Designing a minibinder against Rpo6

The target is DNA-directed RNA polymerase subunit Rpo6 from Nitrososphaerota.

Target sequence: MEKEKKDLPSTEYKGLTRYEKARIIGGRALQLSLGAFPLVETRPGDTVIDIAKREFEAGVLPVIIRRKRPDGSYVDIPLQELLEKQTA

Starting binder: NSMSVKQMVQIAEFISEELPDNEAIQRMARALIKAAKTDPEEARAIFDEFLEEFEEVIEEENQ

Modelled complex:
């Protein structure tokens, strides 16, 4: 008997939608513009969008993604697990 | 008030690029960018409406 691990999600976990991404990064950029401390290193000339994107790519944002399955149930995925970064 | 018009443009440009299919979002982003150069008060008003529209889009899409 084998136990299956579902670290990688089924079809409902495939990639962030442009929608989810915009909500996460845009919301974080708003916080930064209002004085929130960055969670990553910053450089001279960074915009709030640059910083929010870097935080997003680093997987340091404490965000849970909730997605609905076709049967009406839903799953909660920590953002870091969904983003698994690949350096190209 | 506490956010600069430059930051408003940066955020709106990002959101509009992620939502290319939404006509209202696209039009508001373009109007904001135009107003930002000449009429900061108008730009702030447009940004407030833009955020309200974005929230409605999010609610309609369930996430």
């Amino acid at each position: 008997m084998e136990k299956e691990k579902k670290d990688l999600p089924s079809t409902e976990y495939k990639g962030l939608t442009r929608y989810e991404k915009a909500r996460i990064i845009g919301g974080r950029a708003l916080q930064l513009s209002l004085g929130a401390f960055p969670l990553v290193e910053t450089r001279p000339g960074d915009t709030v969008i640059d910083i929010a994107k870097r935080e997003f790519e680093a997987g340091v944002l404490p965000v849970i993604i909730r997605r609905k399955r076709p049967d009406g149930s839903y799953v909660d995925i920590p953002l870091q697990e969904l983003l698994e970064k690949q350096t190209a | 008030n506490s956010m600069s018009v430059k930051q408003m443009v940066q955020i709106a440009e990002f959101i509009s690029e992620e939502l290319p299919d939404n006509e209202a979002i696209q039009r508001m982003a373009r109007a904001l960018i135009k107003a930002a150069k000449t009429d900061p008060e108008e730009a702030r008003a447009i940004f407030d409406e833009f955020l309200e529209e974005f929230e409605e889009v999010i609610e309609e899409e369930n996430q």

All structures and binding effects here are computed predictions that only experiments could confirm.

1. Problem: The binder changes E to K at position 18, L to S at 51 and E to A at 61. E18 touches target R18 and A22, L51 meets target L30, and E61 meets target Y19. What happens? Solution: The modelled interface deteriorates sharply, and the starting design remains the running best. The candidate cannot be placed reliably on the target. Putting lysine near an arginine and losing a hydrophobic side chain may both contribute.

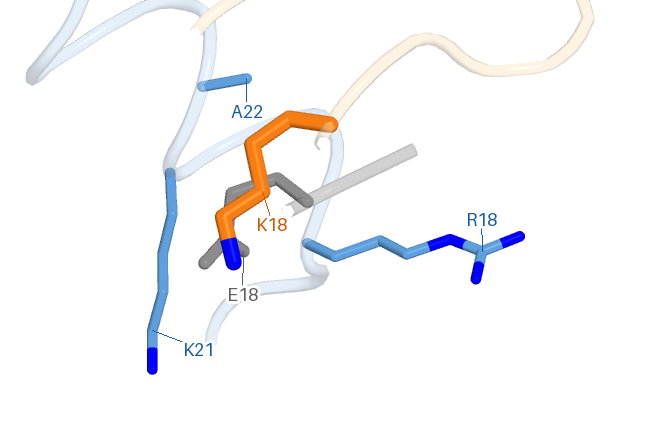
E to K at position 18, with the old side chain gray, the new one orange, and target R18, K21 and A22 blue. Dashes in these pictures mark polar contacts in a single prediction; some don't hold up in repeat predictions, and the text doesn't count them.

2. Problem: Binder I33 has no stable target contact, I58 rests on target Y19 and R23, and E61 on Y19. What follows from I to L at position 33, I to V at 58 and E to K at 61? Solution: The modelled interface is about the same, so nothing is kept. Valine retains only R23, while lysine still lies against Y19, suggesting that this contact tolerates either charge.

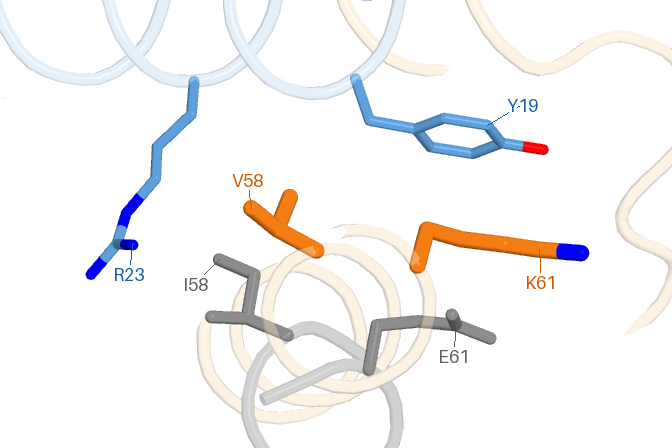
I to V at position 58 and E to K at 61, with target Y19 and R23.

3. Problem: In the binder's third helix, L51 touches target L30, F54 meets target A22 and R23, and E55 forms a salt bridge with R23. How do L to F at position 51, F to H at 54 and E to R at 55 fare? Solution: The modelled interface deteriorates. The binder shifts, bringing F51 against target G26, G27 and L30, while H54 keeps only R23. The salt bridge disappears, and repulsion between arginines is a plausible further cost.

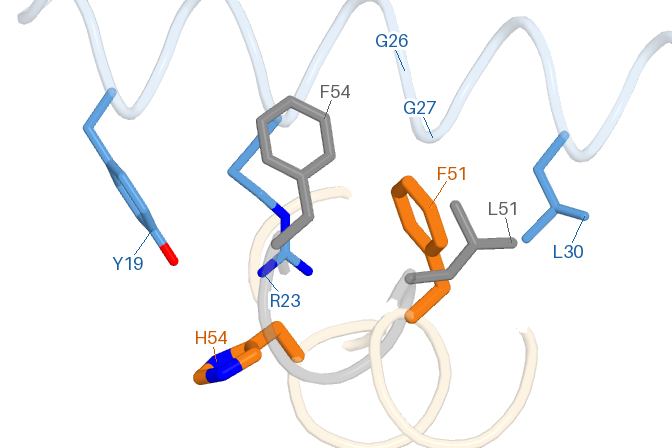
F to H at position 54 and L to F at 51, overlaid on the new pose near target R23, G26, G27 and L30.

4. Problem: The mutations are L to A at position 51, V to I at 57 and I to V at 58. On the target, the old residues respectively touch L30, graze Y19, and meet Y19 and R23. What results? Solution: The modelled interface deteriorates greatly. Alanine loses L30, isoleucine still grazes Y19, and valine keeps R23. Since candidate 2 tolerates that valine, lost bulk at position 51 is the likelier cause.

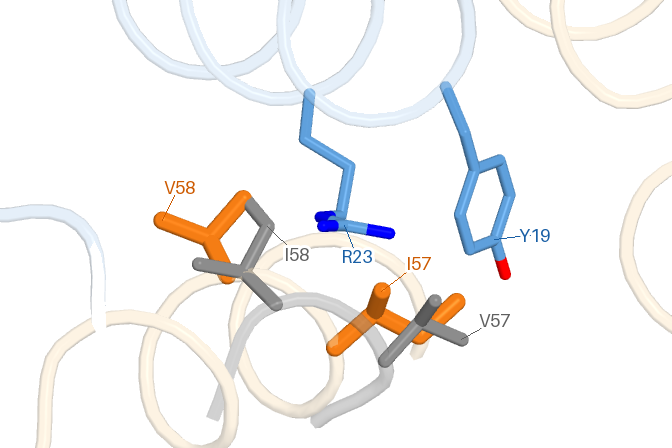
I to V at position 58 and V to I at 57, overlaid on the new pose beside target Y19 and R23.

5. Problem: Binder M3 touches target L30 and S33, Q7 meets S33, M28 lacks a steady partner, and E55 pairs with target R23. What about M to P at position 3, Q to E at 7, M to R at 28 and E to D at 55? Solution: The modelled interface holds level, and the running best stands. Proline meets target S33 and L34, and glutamate adds target V48. These contacts may offset aspartate only brushing R23 and binder L51 leaving L30.

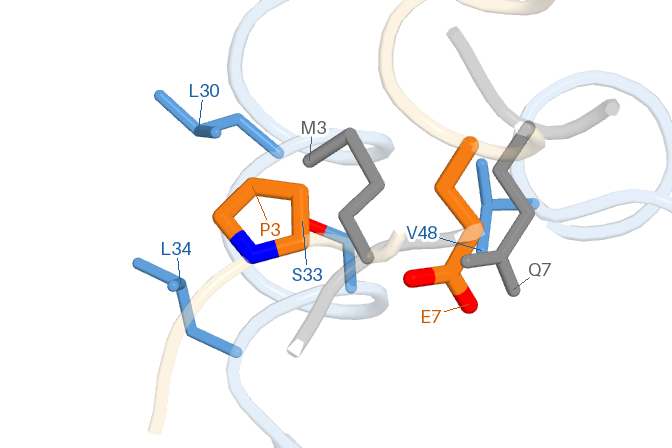
M to P at position 3 and Q to E at 7, with target L30, S33, L34 and V48.

6. Problem: Binder F47 lies against target L30, and I58 against target Y19 and R23. What do F to Y at position 47 and I to E at 58 do? Solution: Together they make the modelled interface deteriorate. Tyrosine only skims L30. E58 gains a salt bridge to R23 as binder E55 loses its own, suggesting that the acids compete. The backbone hydrogen bond between binder E18 and target R18 also goes.

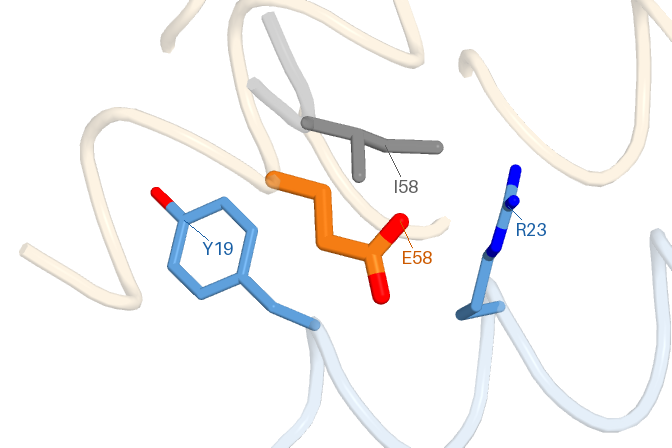
I to E at position 58, with target Y19 and R23.

7. Problem: This candidate has Q to E at position 7, F to V at 54, E to A at 55 and Q to L at 63. Beforehand, Q7 touches target S33, F54 meets target A22 and R23, E55 pairs with R23, and Q63 has no lasting contact. How does it fare? Solution: The modelled interface deteriorates severely. E7 adds target V48 and L63 grazes target K68, but V54 and A55 both disengage. Losing packing and charge pairing around R23 probably matters most.

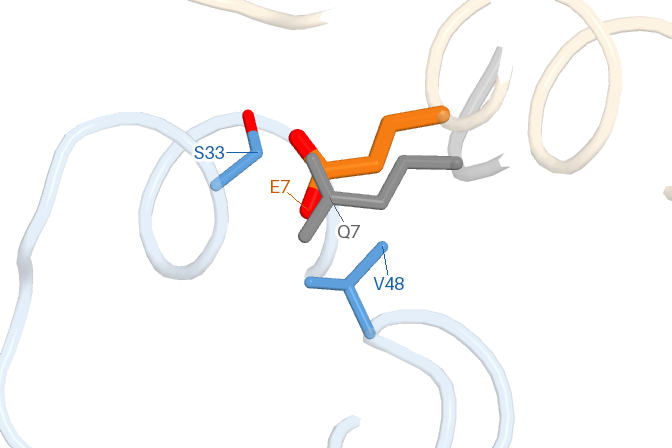
Q to E at position 7, with target S33 and V48.

8. Problem: Binder A29 has no stable contact, I58 meets target Y19 and R23, E61 meets Y19, and N62 grazes target K68. What comes of A to F at position 29, I to V at 58, E to K at 61 and N to S at 62? Solution: The modelled interface improves, and this becomes the running best. V58 keeps R23, K61 keeps Y19, F29 finds no partner, and S62 brushes target E20, R66, R67 and K68. Comparison with candidate 2 points toward position 29 or 62, though the contacts offer no clear explanation.

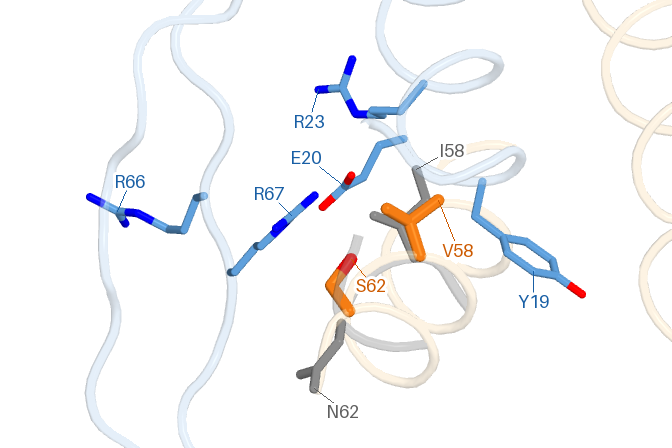
I to V at position 58 and N to S at 62, overlaid on the new pose near target Y19, E20, R23, R66 and R67.

9. Problem: Binder S2 and L51 graze target L34 and L30 respectively, E55 pairs with target R23, and E59 has no steady partner. What follows S to P at position 2, L to F at 51, E to K at 55 and E to M at 59? Solution: The modelled interface deteriorates markedly. In a shifted pose, P2 and F51 lose touch, K55 meets target L30, and M59 meets target Q31. As in candidate 3, reversing the charge facing R23 is a likely cost, although both candidates also carry F51.

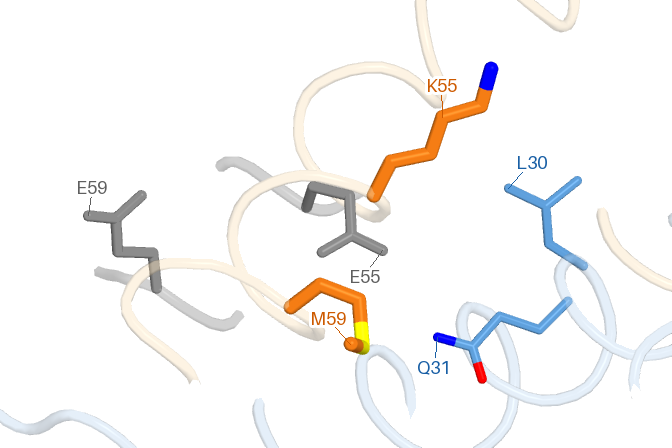
E to M at position 59 and E to K at 55, overlaid on the new pose with target L30 and Q31.

10. Problem: P20, in a binder loop, brushes target R18, while F54 rests on target A22 and R23. What is the effect of P to S at position 20 and F to L at 54? Solution: The modelled interface improves, and both mutations join the running best. Serine has no stable contact, and leucine keeps R23. Target E20 gains packing from binder V58 and a hydrogen bond from S62, perhaps because the smaller leucine lets the helix settle differently.

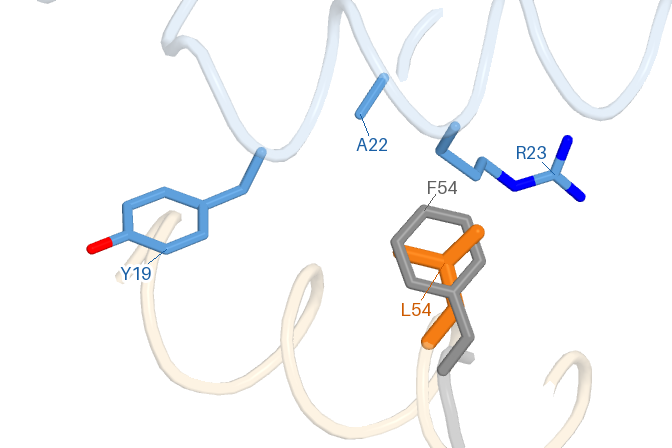
F to L at position 54, with target Y19, A22 and R23.

11. Problem: The binder takes M to P at position 3, I to L at 33 and E to R at 56. Of the old residues, only M3 steadily touches the target, at L30 and S33. What changes? Solution: The modelled interface is essentially unchanged, so the mutations are dropped. Proline keeps L30 and the others remain unengaged. Along with candidate 5, this suggests that methionine is dispensable here.

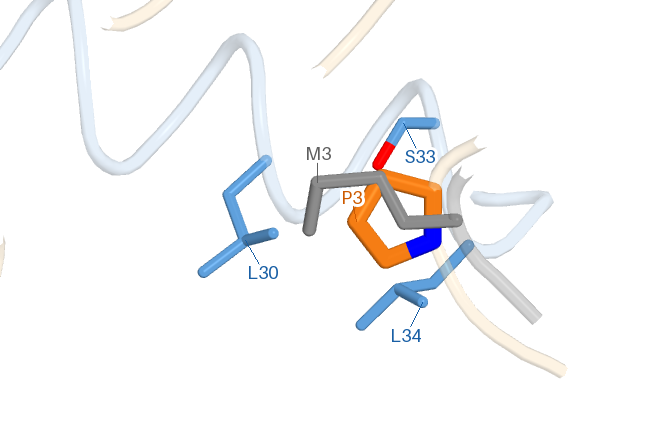
M to P at position 3, with target L30, S33 and L34.

12. Problem: Binder I11 nestles among target G26, A29, L30, V48 and I49. E55 pairs with target R23, K61 meets target Y19, and Q63 has a backbone hydrogen bond with target K14. How do I to L at position 11, E to I at 55, K to R at 61 and Q to K at 63 fare? Solution: The modelled interface deteriorates steeply. R61 hydrogen-bonds to Y19, but L11 loses L30 and V48, I55 loses R23, and K63 only grazes target K68. Poorer hydrophobic fit and the missing salt bridge probably outweigh the gains.

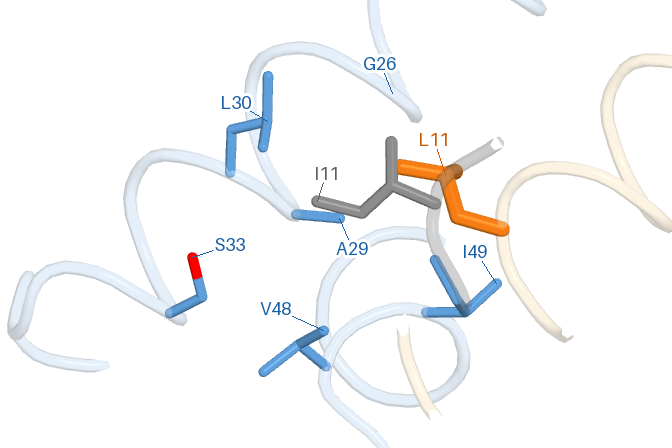
I to L at position 11, with target G26, A29, L30, V48 and I49.

13. Problem: Binder I11 occupies that same patch, I15 skims target A22 and G26, and K61 meets target Y19. What happens with I to N at position 11, I to L at 15 and K to G at 61? Solution: The modelled interface deteriorates heavily. Asparagine keeps only G26, hydrogen-bonding to its backbone, while leucine rests on A22 and glycine merely brushes target T17 and Y19. A polar side chain at position 11 seems poorly suited to its nonpolar surroundings.

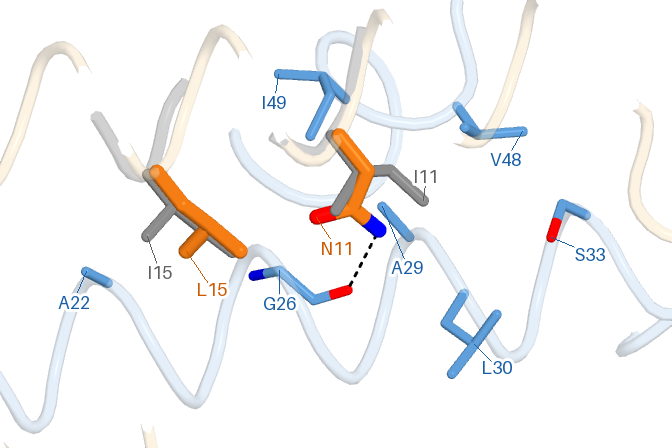
I to N at position 11 and I to L at 15, with target A22, G26, A29, L30, V48 and I49.

14. Problem: The mutations are E to K at position 18, V to R at 58, E to Q at 59 and S to D at 62. On the target, the old residues respectively meet R18 and A22; rest on Y19, E20 and R23; graze Y74; and hydrogen-bond to E20. What results? Solution: The modelled interface deteriorates greatly. K18 preserves the old contacts, but Q59 and D62 disengage, and R58 sits close to target R23. Like charges probably repel there, and perhaps between D62 and target E20.

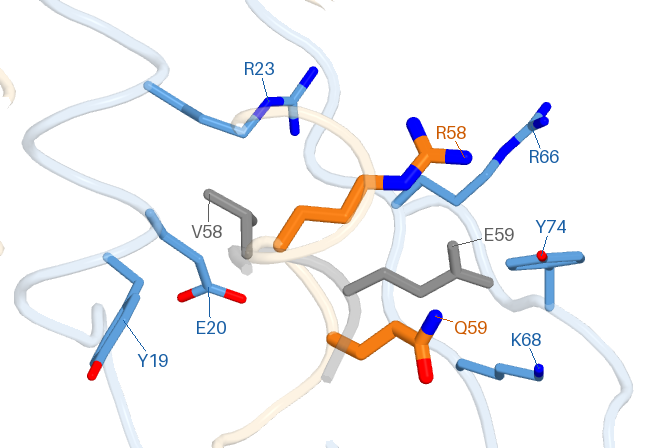
V to R at position 58 and E to Q at 59, with target Y19, E20, R23 and Y74.

15. Problem: Binder N22 and E56 lack stable contacts, while E55 lies along target R23 in a salt bridge. What about N to E at position 22, E to D at 55 and E to R at 56? Solution: The modelled interface improves, making this the running best. From its loop, E22 rests against target Y19 and hydrogen-bonds to it. D55 preserves the salt bridge, and R56 stays unengaged. The new tyrosine contact plausibly helps, though it is not tested alone.

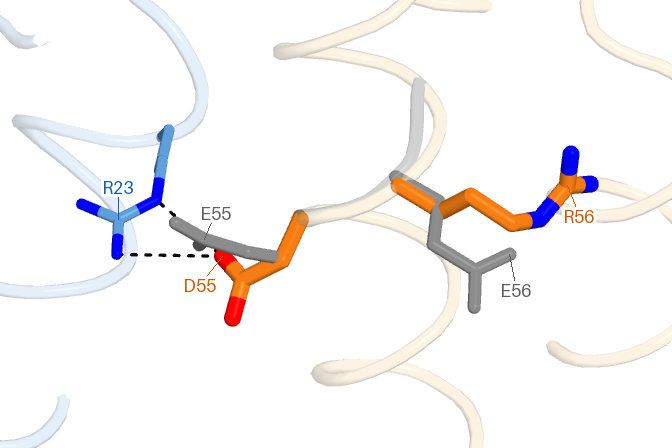
E to D at position 55 and E to R at 56, with target R23.

16. Problem: In the binder's first helix, Q10 touches target T47, I11 fills the patch around target A29, and F14 meets target A22, I25, I49 and K53. What follows Q to M at position 10, I to R at 11 and F to Y at 14? Solution: The modelled interface deteriorates drastically. No trustworthy bound arrangement emerges, so new contacts are unknown. Forcing a long, charged arginine into a hydrophobic patch is a likely cause.

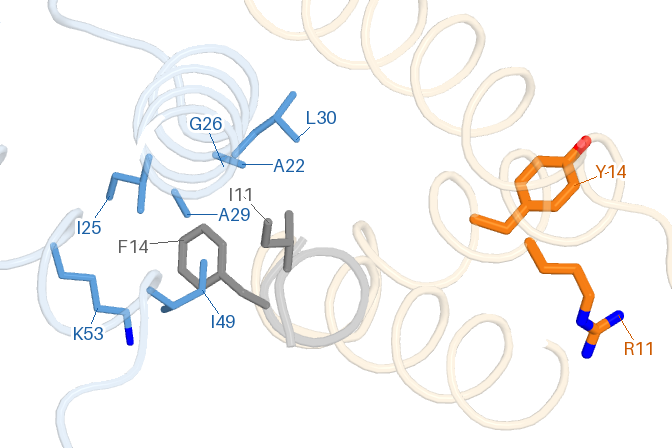
I to R at position 11 and F to Y at 14, laid onto the earlier pose near target A22, I25, A29 and I49.

17. Problem: Binder E18 contacts target R18 and A22, E59 hydrogen-bonds to target Y74, and S62 hydrogen-bonds to target T17 while touching target E20. How do E to M at position 18, E to K at 59 and S to T at 62 fare? Solution: The modelled interface deteriorates. Methionine adds packing against target R18 and K21, and threonine touches T17 and E20. However, the hydrogen bonds to Y74 and T17 vanish and binder F14 leaves A22, which may outweigh the added packing.

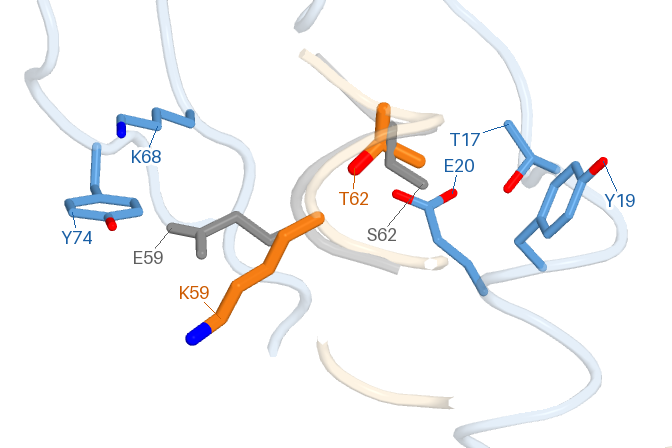
S to T at position 62 and E to K at 59, with target T17, E20 and Y74.

The overall best is candidate 15, which also carries the mutations of candidates 8 and 10. Its interface is confidently modelled and predicted to be far better than the starting one.

Final binder: NSMSVKQMVQIAEFISEELSDEEAIQRMFRALIKAAKTDPEEARAIFDEFLEELDRVVEEKSQ

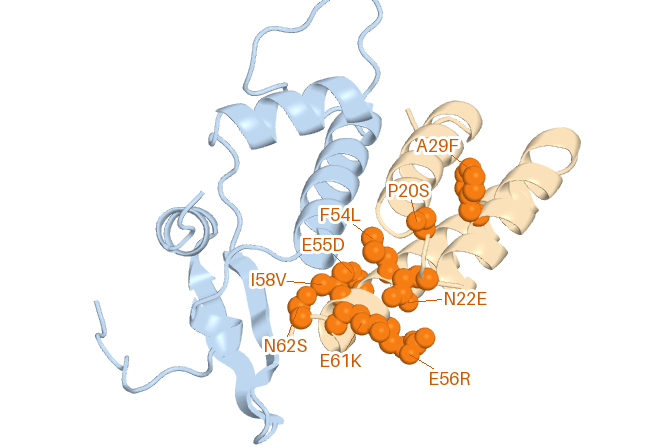
The final complex, with the target pale blue, the binder pale orange and side chains that differ from the start as orange spheres.

The predictions favor a hydrophobic face on the binder's first helix, with I11 against target G26, A29, L30, V48 and I49, and F14 alongside. In the third helix they favor retaining L51 and surrounding target R23 with an acid at position 55 and moderate aliphatic side chains, L54 and V58. Polar binder residues complete the modelled interface: E18 and D21 meet target R18, while E22, E59 and S62 hydrogen-bond to target Y19, Y74 and T17 respectively.

Because the mutations come in groups, individual preferences remain inferences. With that caution, the predictions disfavor replacing I11, removing the acid at position 55, putting either charge at 58, or giving up the hydrogen bonds at 59 and 62.